# Fitting a nanobody to a TNase-like protein

The starting design is a nanobody whose three binding loops, CDR1 to CDR3, rest on a largely helical surface of a TNase-like domain-containing protein from Alphaproteobacteria. All structures and outcomes here are predicted, not measured.

Target sequence: MEGIPRIVDADTFVISLKTIRLHGVDAPEGDQLCRDRSSRSYRCGDMATRWLTEWIGDQPVRCEQRDMDRYGRVIGQCFVGEEDMNAALVYSGQAVAYRQYSGEYIAAENAARRARRGIWEGSFDMPWDWRRR

Starting nanobody: QVQLQESGGGLVQAGGSLRVSCAASGRHSGIYTMAWFRQAPGKEREFLAAMSPGGRTYYGDSVRGRFTISRDYAKNSVDLQLDGLRPEDTAVYYCAAGLTPLLSFTEDSVEYWGQGTQVTVSS

Here is the predicted structure of the unmutated complex.
Amino acid sequence: MEGIPRIVDADTFVISLKTIRLHGVDAPEGDQLCRDRSSRSYRCGDMATRWLTEWIGDQPVRCEQRDMDRYGRVIGQCFVGEEDMNAALVYSGQAVAYRQYSGEYIAAENAARRARRGIWEGSFDMPWDWRRR
Amino acid sequence: QVQLQESGGGLVQAGGSLRVSCAASGRHSGIYTMAWFRQAPGKEREFLAAMSPGGRTYYGDSVRGRFTISRDYAKNSVDLQLDGLRPEDTAVYYCAAGLTPLLSFTEDSVEYWGQGTQVTVSS
């Protein structure tokens, strides 16, 4: 499926009335706080959403369905042109690999962590831990 | 790891035009914002223009209207067209890549620099 997305957050958006959840990655929640390298709090879910919005620009997003969840969301691997959006989010440090569901983005996460990109610049709870607080 | 290689620099007369190109290679090179900077002798490095992977562009104030950033898909390069060149445009022109959002992109955002290509504008 392809179209101009309406971004809900960094791992969820809508194309043509279908809600898409990105396969194998987990972005910070919209209310989530991370700490930067100076230990100052910032809204890292908002930052991830802004990063993705600018990364997409005005280009259409194409998604390949990998699954569907029990809520009717398409679980997808998405692209701008030939560039893998799911990988780009993890590689840039704007999301983590969701290892429970896929090992496919672990290498991108390791690269982001070693380079201290995005949320890896400081400290943070994993998004699944934040959700259970 | 991303590798950046500039080309297209050289000597040109004032009022002339030149196109500089930046080829990017390496794993994940396509997800980076690509930018052009320049540095004249004795001056600080100056931001010229940037392009996001999605094709959005942003220009520095000093070059608005004279320089155009574009992507050449056949060569897999990000190019800067330099029009209306003046002697004060003489500098080393550097390609740069980073993962910071386009409108927040600064010299501190750069993860990879090219070696630079010299542009010399004669009177």

Numbering is sequential along each chain, not by an antibody scheme, and residues belong to the binder unless marked as the target's.

In CDR1, H28, I31 and Y32 gather around target Y91. The backbones of I31 and CDR2's G54 hydrogen-bond to target W55. In CDR3, the backbones of L99 and L102 bond to target W51 and E54 respectively, while E111 forms a salt bridge with target R117. This is the first working design.

## Around the rim of the interface

Problem: What does R27L do in CDR1?

Solution: Predicted affinity decreases sharply. R27 has no stable contact with the target, yet the leucine variant cannot be placed reliably. The contacts do not explain the loss.

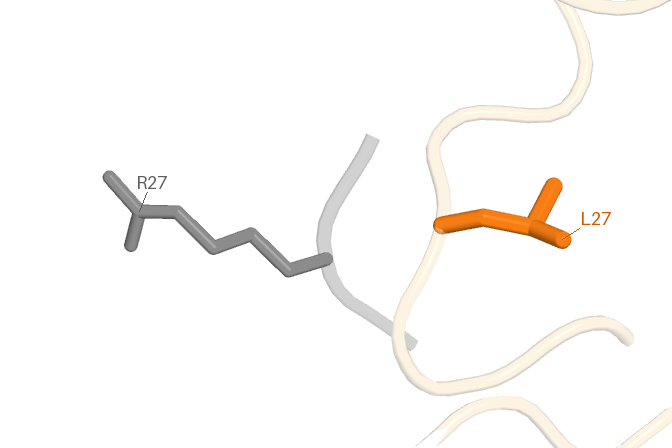
R27L, with no target residue near enough to draw; close-ups show old side chains in gray, new ones in orange and target residues in blue. In every panel, a dashed line is a polar contact in that particular model; the description keeps to bonds found in a majority of the models.

Problem: How does R56D/L103M/E111D fare across CDR2 and CDR3?

Solution: It is far inferior by the score, with no dependable binding position. In the working design, R56 rests on target G57 and L103 grazes target E54. D56 may be repelled by this acidic region, and the shorter D111 may fall short of target R117, but neither effect is isolated.

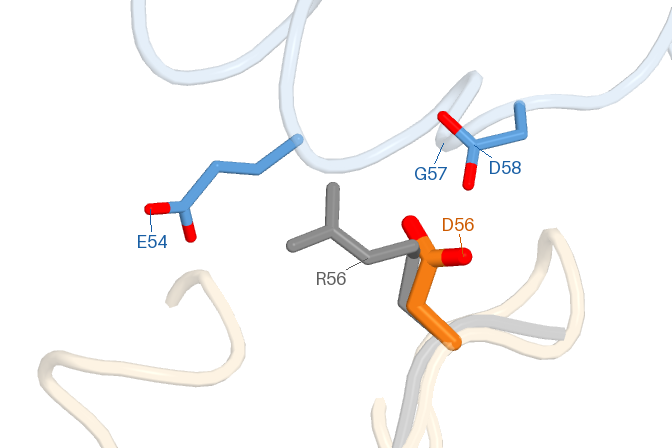
R56D, overlaid on the earlier pose, near target E54, G57 and D58.

Problem: What comes of adding a methyl group to CDR1 with G30A?

Solution: The modelled interaction gets stronger, and this becomes the working design. Glycine only brushes target E83, whereas alanine sits against it, and R56 gains contact with target E54. The closer fit may account for the gain.

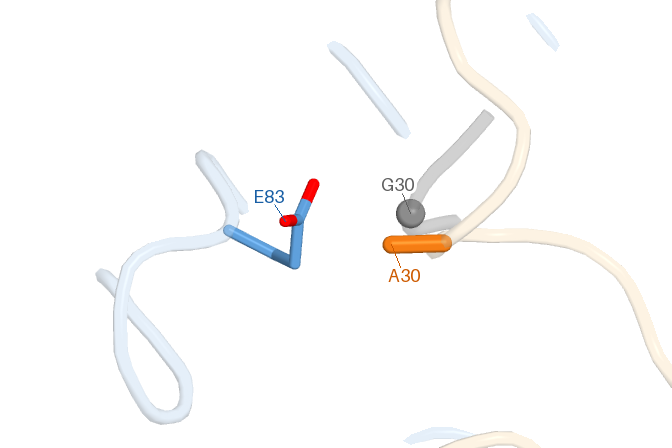
G30A beside target E83.

## Around target E54 and Y91

Problem: What happens when L102F puts an aromatic ring in CDR3?

Solution: Predicted affinity decreases. L102 lies against target E54 and bonds to it through the backbone, while phenylalanine scarcely reaches it. A hydrogen bond from S52 to the backbone of target E54 also disappears, suggesting that the ring unsettles the neighbouring loop.

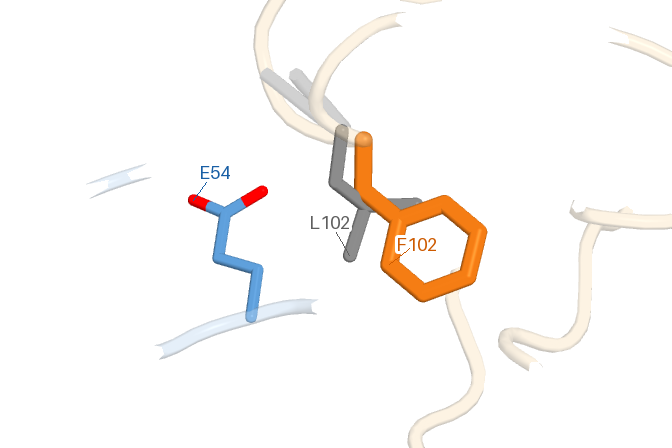
L102F beside target E54.

Problem: How does H28F/A30S/L102I compare?

Solution: It is far inferior by the score. Locally, F28 touches target A87 as well as Y91, S30 hydrogen-bonds to target E83, and I102 keeps leucine's contacts. Elsewhere, I31 loses its bond to target W55, S52 its bond to target E54, and R56 its contact with target G57. These losses apparently outweigh the gains.

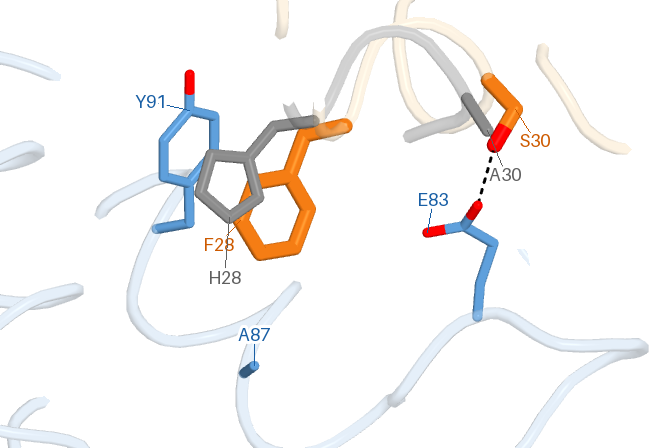
H28F/A30S with target E83, A87 and Y91.

Problem: What does S52R do in CDR2?

Solution: The modelled interaction gets much weaker, and no convincing complex emerges. The small serine bonds to the backbone of target E54. Arginine's charge might seem to suit a glutamate, but its long side chain probably cannot fit this close approach.

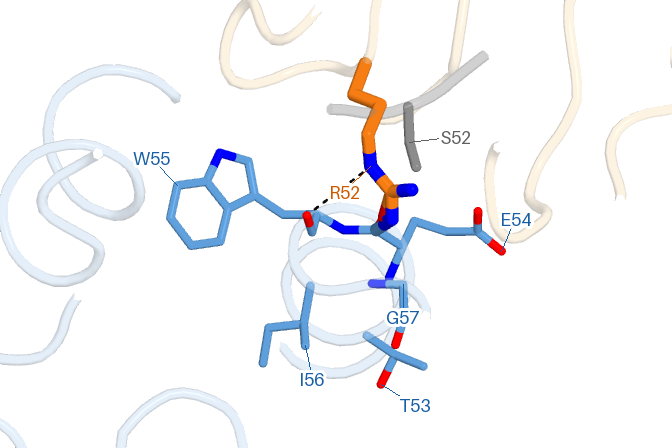
S52R beside the target stretch from T53 to G57.

Problem: What follows from S52T/R56K/E111F?

Solution: Predicted affinity decreases steeply, leaving the binder's placement uncertain. Phenylalanine cannot keep the salt bridge to target R117, threonine adds a branch beside target E54, and lysine may not reproduce R56's fit against target E54 and G57. Any of these could contribute.

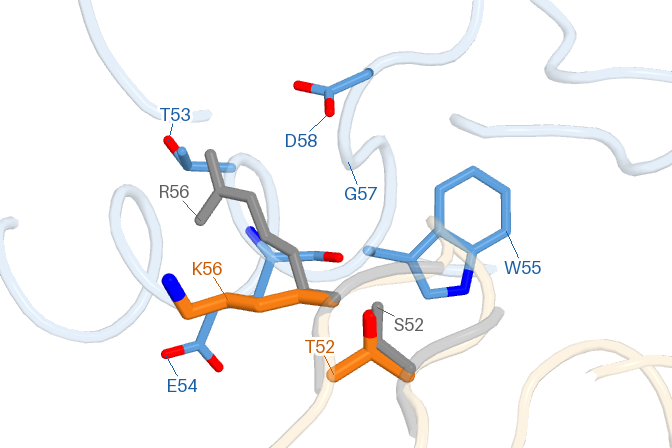
S52T/R56K, overlaid on the earlier pose, near target E54, W55 and G57.

Problem: How does L103M fare alone in CDR3?

Solution: It is superior by the score and joins the working design. Both side chains only skim target E54, so the contacts offer no explanation. The result does suggest that the aspartates caused the loss in R56D/L103M/E111D.

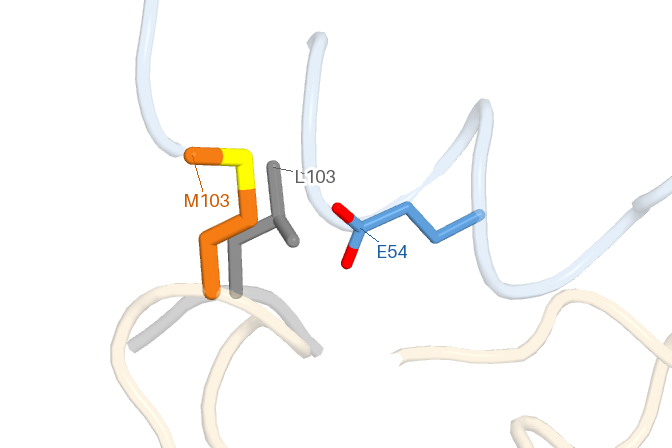
L103M near target E54.

Problem: What does H28M/Y32W/S52V do across CDR1 and CDR2?

Solution: The modelled interaction gets far weaker. M28 lets go of target Y91, W32 stays on that ring but lacks Y32's bond to target R117, and V52 has no hydroxyl for target E54. The binder shifts, bringing P101 against target E54 and W55, while I31 and G54 lose their backbone bonds to target W55.

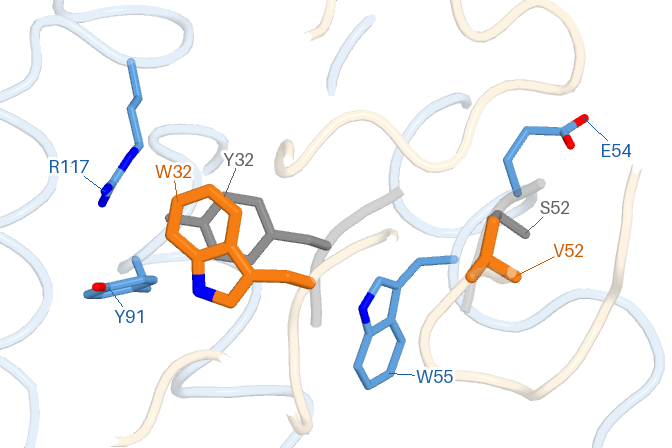
Y32W/S52V with target E54, W55, Y91 and R117.

## Along the helix bearing target W51

Problem: What happens when P101D brings a charge into CDR3?

Solution: Predicted affinity decreases greatly. Proline nestles against target M47, R50 and W51. Aspartate trades that packing for a salt bridge to target R50, but also sits near the negative target E54. Repulsion and lost nonpolar contact probably cost more than the bridge returns.

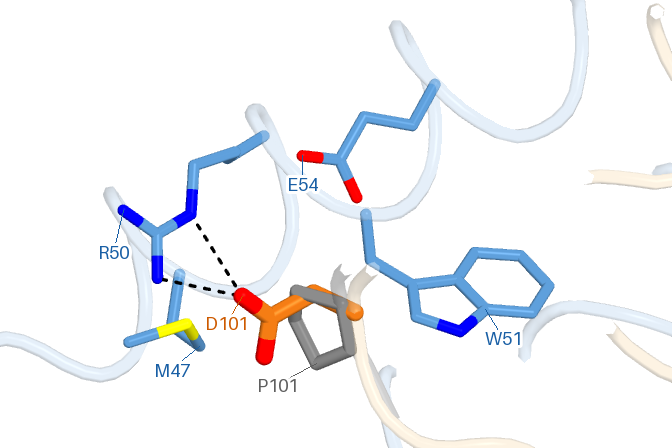
P101D among target M47, R50, W51 and E54.

Problem: Does L102I, a swap between isomers, matter on its own?

Solution: Yes, it is inferior by the score. The backbone bond to target E54 survives, but the side-chain packing goes. Together with L102F, this suggests that leucine's shape suits the site, although isoleucine does keep that packing in H28F/A30S/L102I.

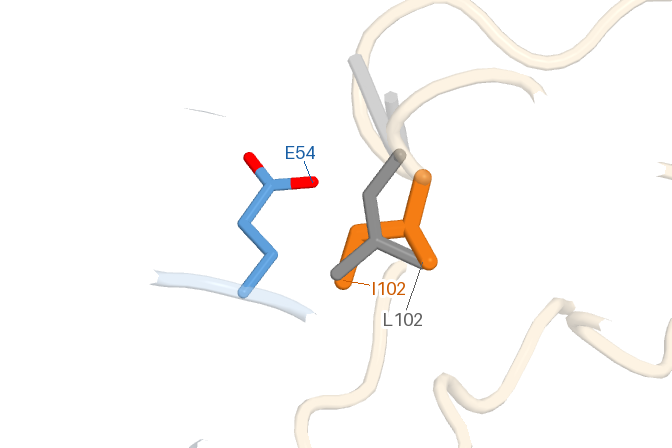
L102I beside target E54.

Problem: What is the effect of S52D in CDR2?

Solution: The modelled interaction gets much weaker, with no trustworthy arrangement of the two proteins. Charged aspartate cannot donate serine's hydrogen bond to the backbone of target E54, and that residue's acidic side chain may repel it.

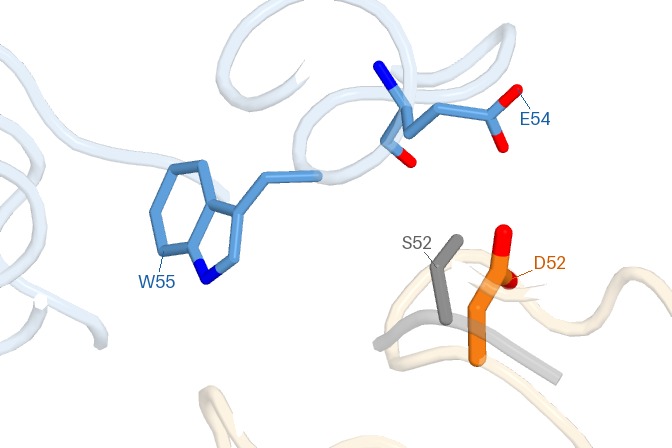
S52D near target E54 and W55.

## Target W55 and the neighbouring patch

Problem: How does A30G/I31F/T100A fare across CDR1 and CDR3?

Solution: Predicted affinity increases, and all three substitutions enter the working design, undoing G30A. F31 keeps the backbone bond to target W55 and the contacts with target A88 and Y91, while trading packing against target W55 for target E83 and A87. Y32 gains a hydrogen bond to target Y91. G30 again only brushes target E83, and A100, like threonine, hardly meets target W51. The broad ring is a plausible source of the gain, but no variant isolates it.

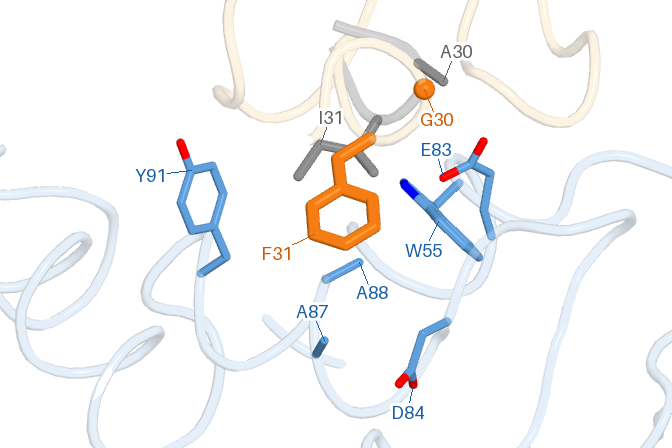
A30G/I31F with target W55, E83, A87, A88 and Y91.

Problem: What comes of G54F/L99T/L102N?

Solution: It is far inferior by the score and finds no reliable seat. Phenylalanine may crowd the backbone pairing of G54 with target W55. Polar side chains also replace L99, which lies against target Y91, S92 and R117, and L102, which lies against target E54. Their separate costs are unknown.

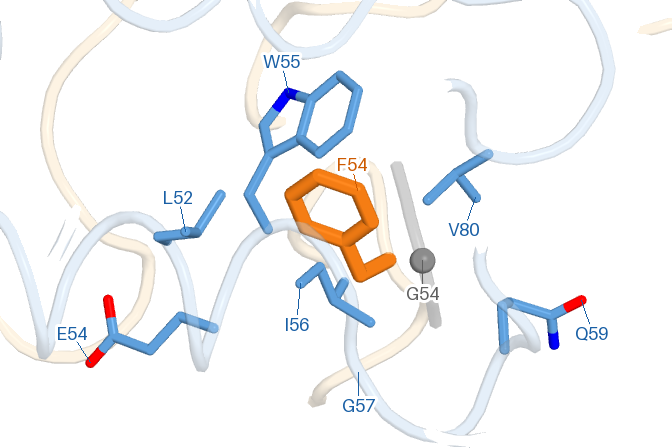
G54F, overlaid on the earlier pose, near target W55, I56, Q59 and V80.

Problem: What does F31E do in CDR1?

Solution: Predicted affinity decreases sharply, and the complex becomes uncertain. Glutamate removes the ring covering target A87, A88 and Y91 and would put a negative charge beside target E83. Both changes are likely to be unfavorable.

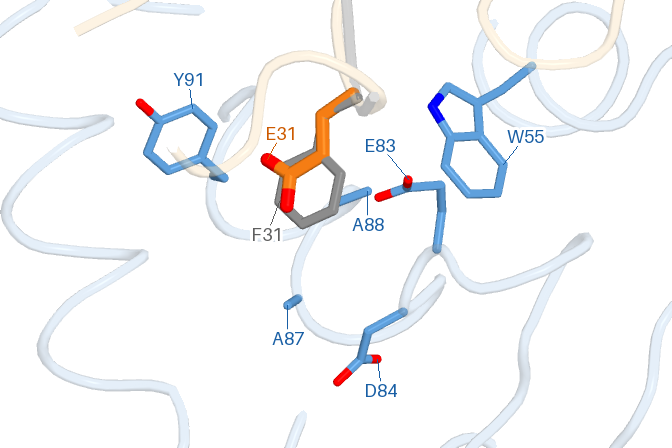
F31E, overlaid on the earlier pose, near target E83, A87, A88 and Y91.

Problem: How does CDR2 respond to the extra methyl of G54A?

Solution: The modelled interaction gets weaker. The backbone now bonds to target Q59 instead of target W55, S52 loses its bond to target E54, and P101 leaves target M47. Glycine seems to allow an approach that even a methyl disturbs.

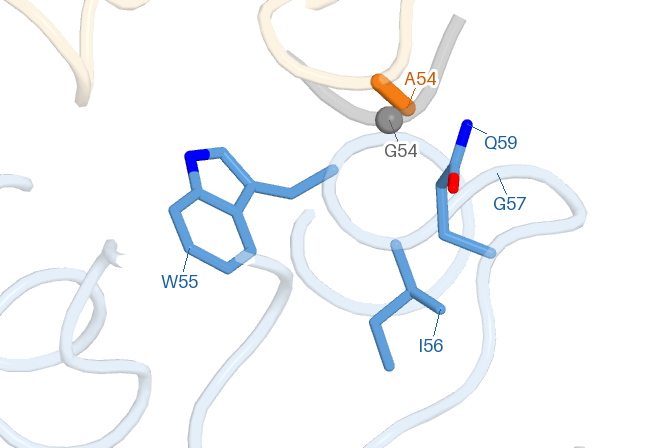
G54A with target W55, I56, G57 and Q59.

Problem: What happens with a neutral amide in CDR1, as in F31N?

Solution: The variant is far inferior by the score and cannot be positioned with confidence. Asparagine is small and polar beside the ring that spans target E83, A87, A88 and Y91. Since both it and glutamate fare badly, lost hydrophobic bulk is a likelier common cause than charge.

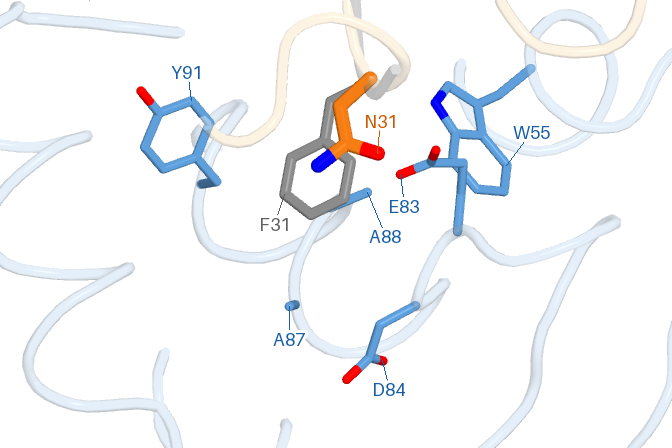
F31N, overlaid on the earlier pose, near target E83, A87, A88 and Y91.

## The interface as a whole

The best design carries I31F/T100A/L103M relative to the start. It is far superior to the starting design by the score, and its interface is predicted with confidence.

Final nanobody: QVQLQESGGGLVQAGGSLRVSCAASGRHSGFYTMAWFRQAPGKEREFLAAMSPGGRTYYGDSVRGRFTISRDYAKNSVDLQLDGLRPEDTAVYYCAAGLAPLMSFTEDSVEYWGQGTQVTVSS

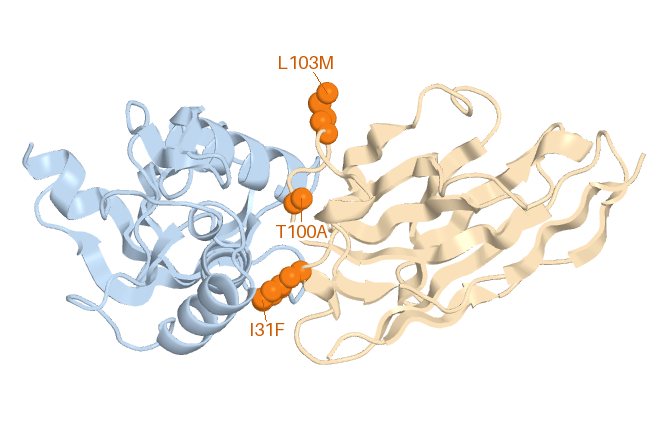
The whole final complex, with the target pale blue, the binder pale orange and side chains that differ from the start as orange spheres.

The predictions favor close backbone hydrogen bonding along target W51, E54 and W55, supported by small residues in CDR2: serine at 52 for its hydroxyl and glycine at 54 for its close approach. They favor a hydrophobic side chain at 31, with phenylalanine in the best design, and H28 and Y32 alongside it on target Y91. In CDR3, they favor proline at 101 against target M47 and W51, leucine at 102 against target E54 and, for unclear reasons, methionine at 103. R56, L99 and the salt-bridging E111 also appear worth keeping, though, like H28 and Y32, they are changed only in combination.

The predictions argue against polar residues at 31, added bulk or charge at 52, a side chain at 54 and aspartate at 101, and against assuming that a residue outside the interface, such as R27, is free to change.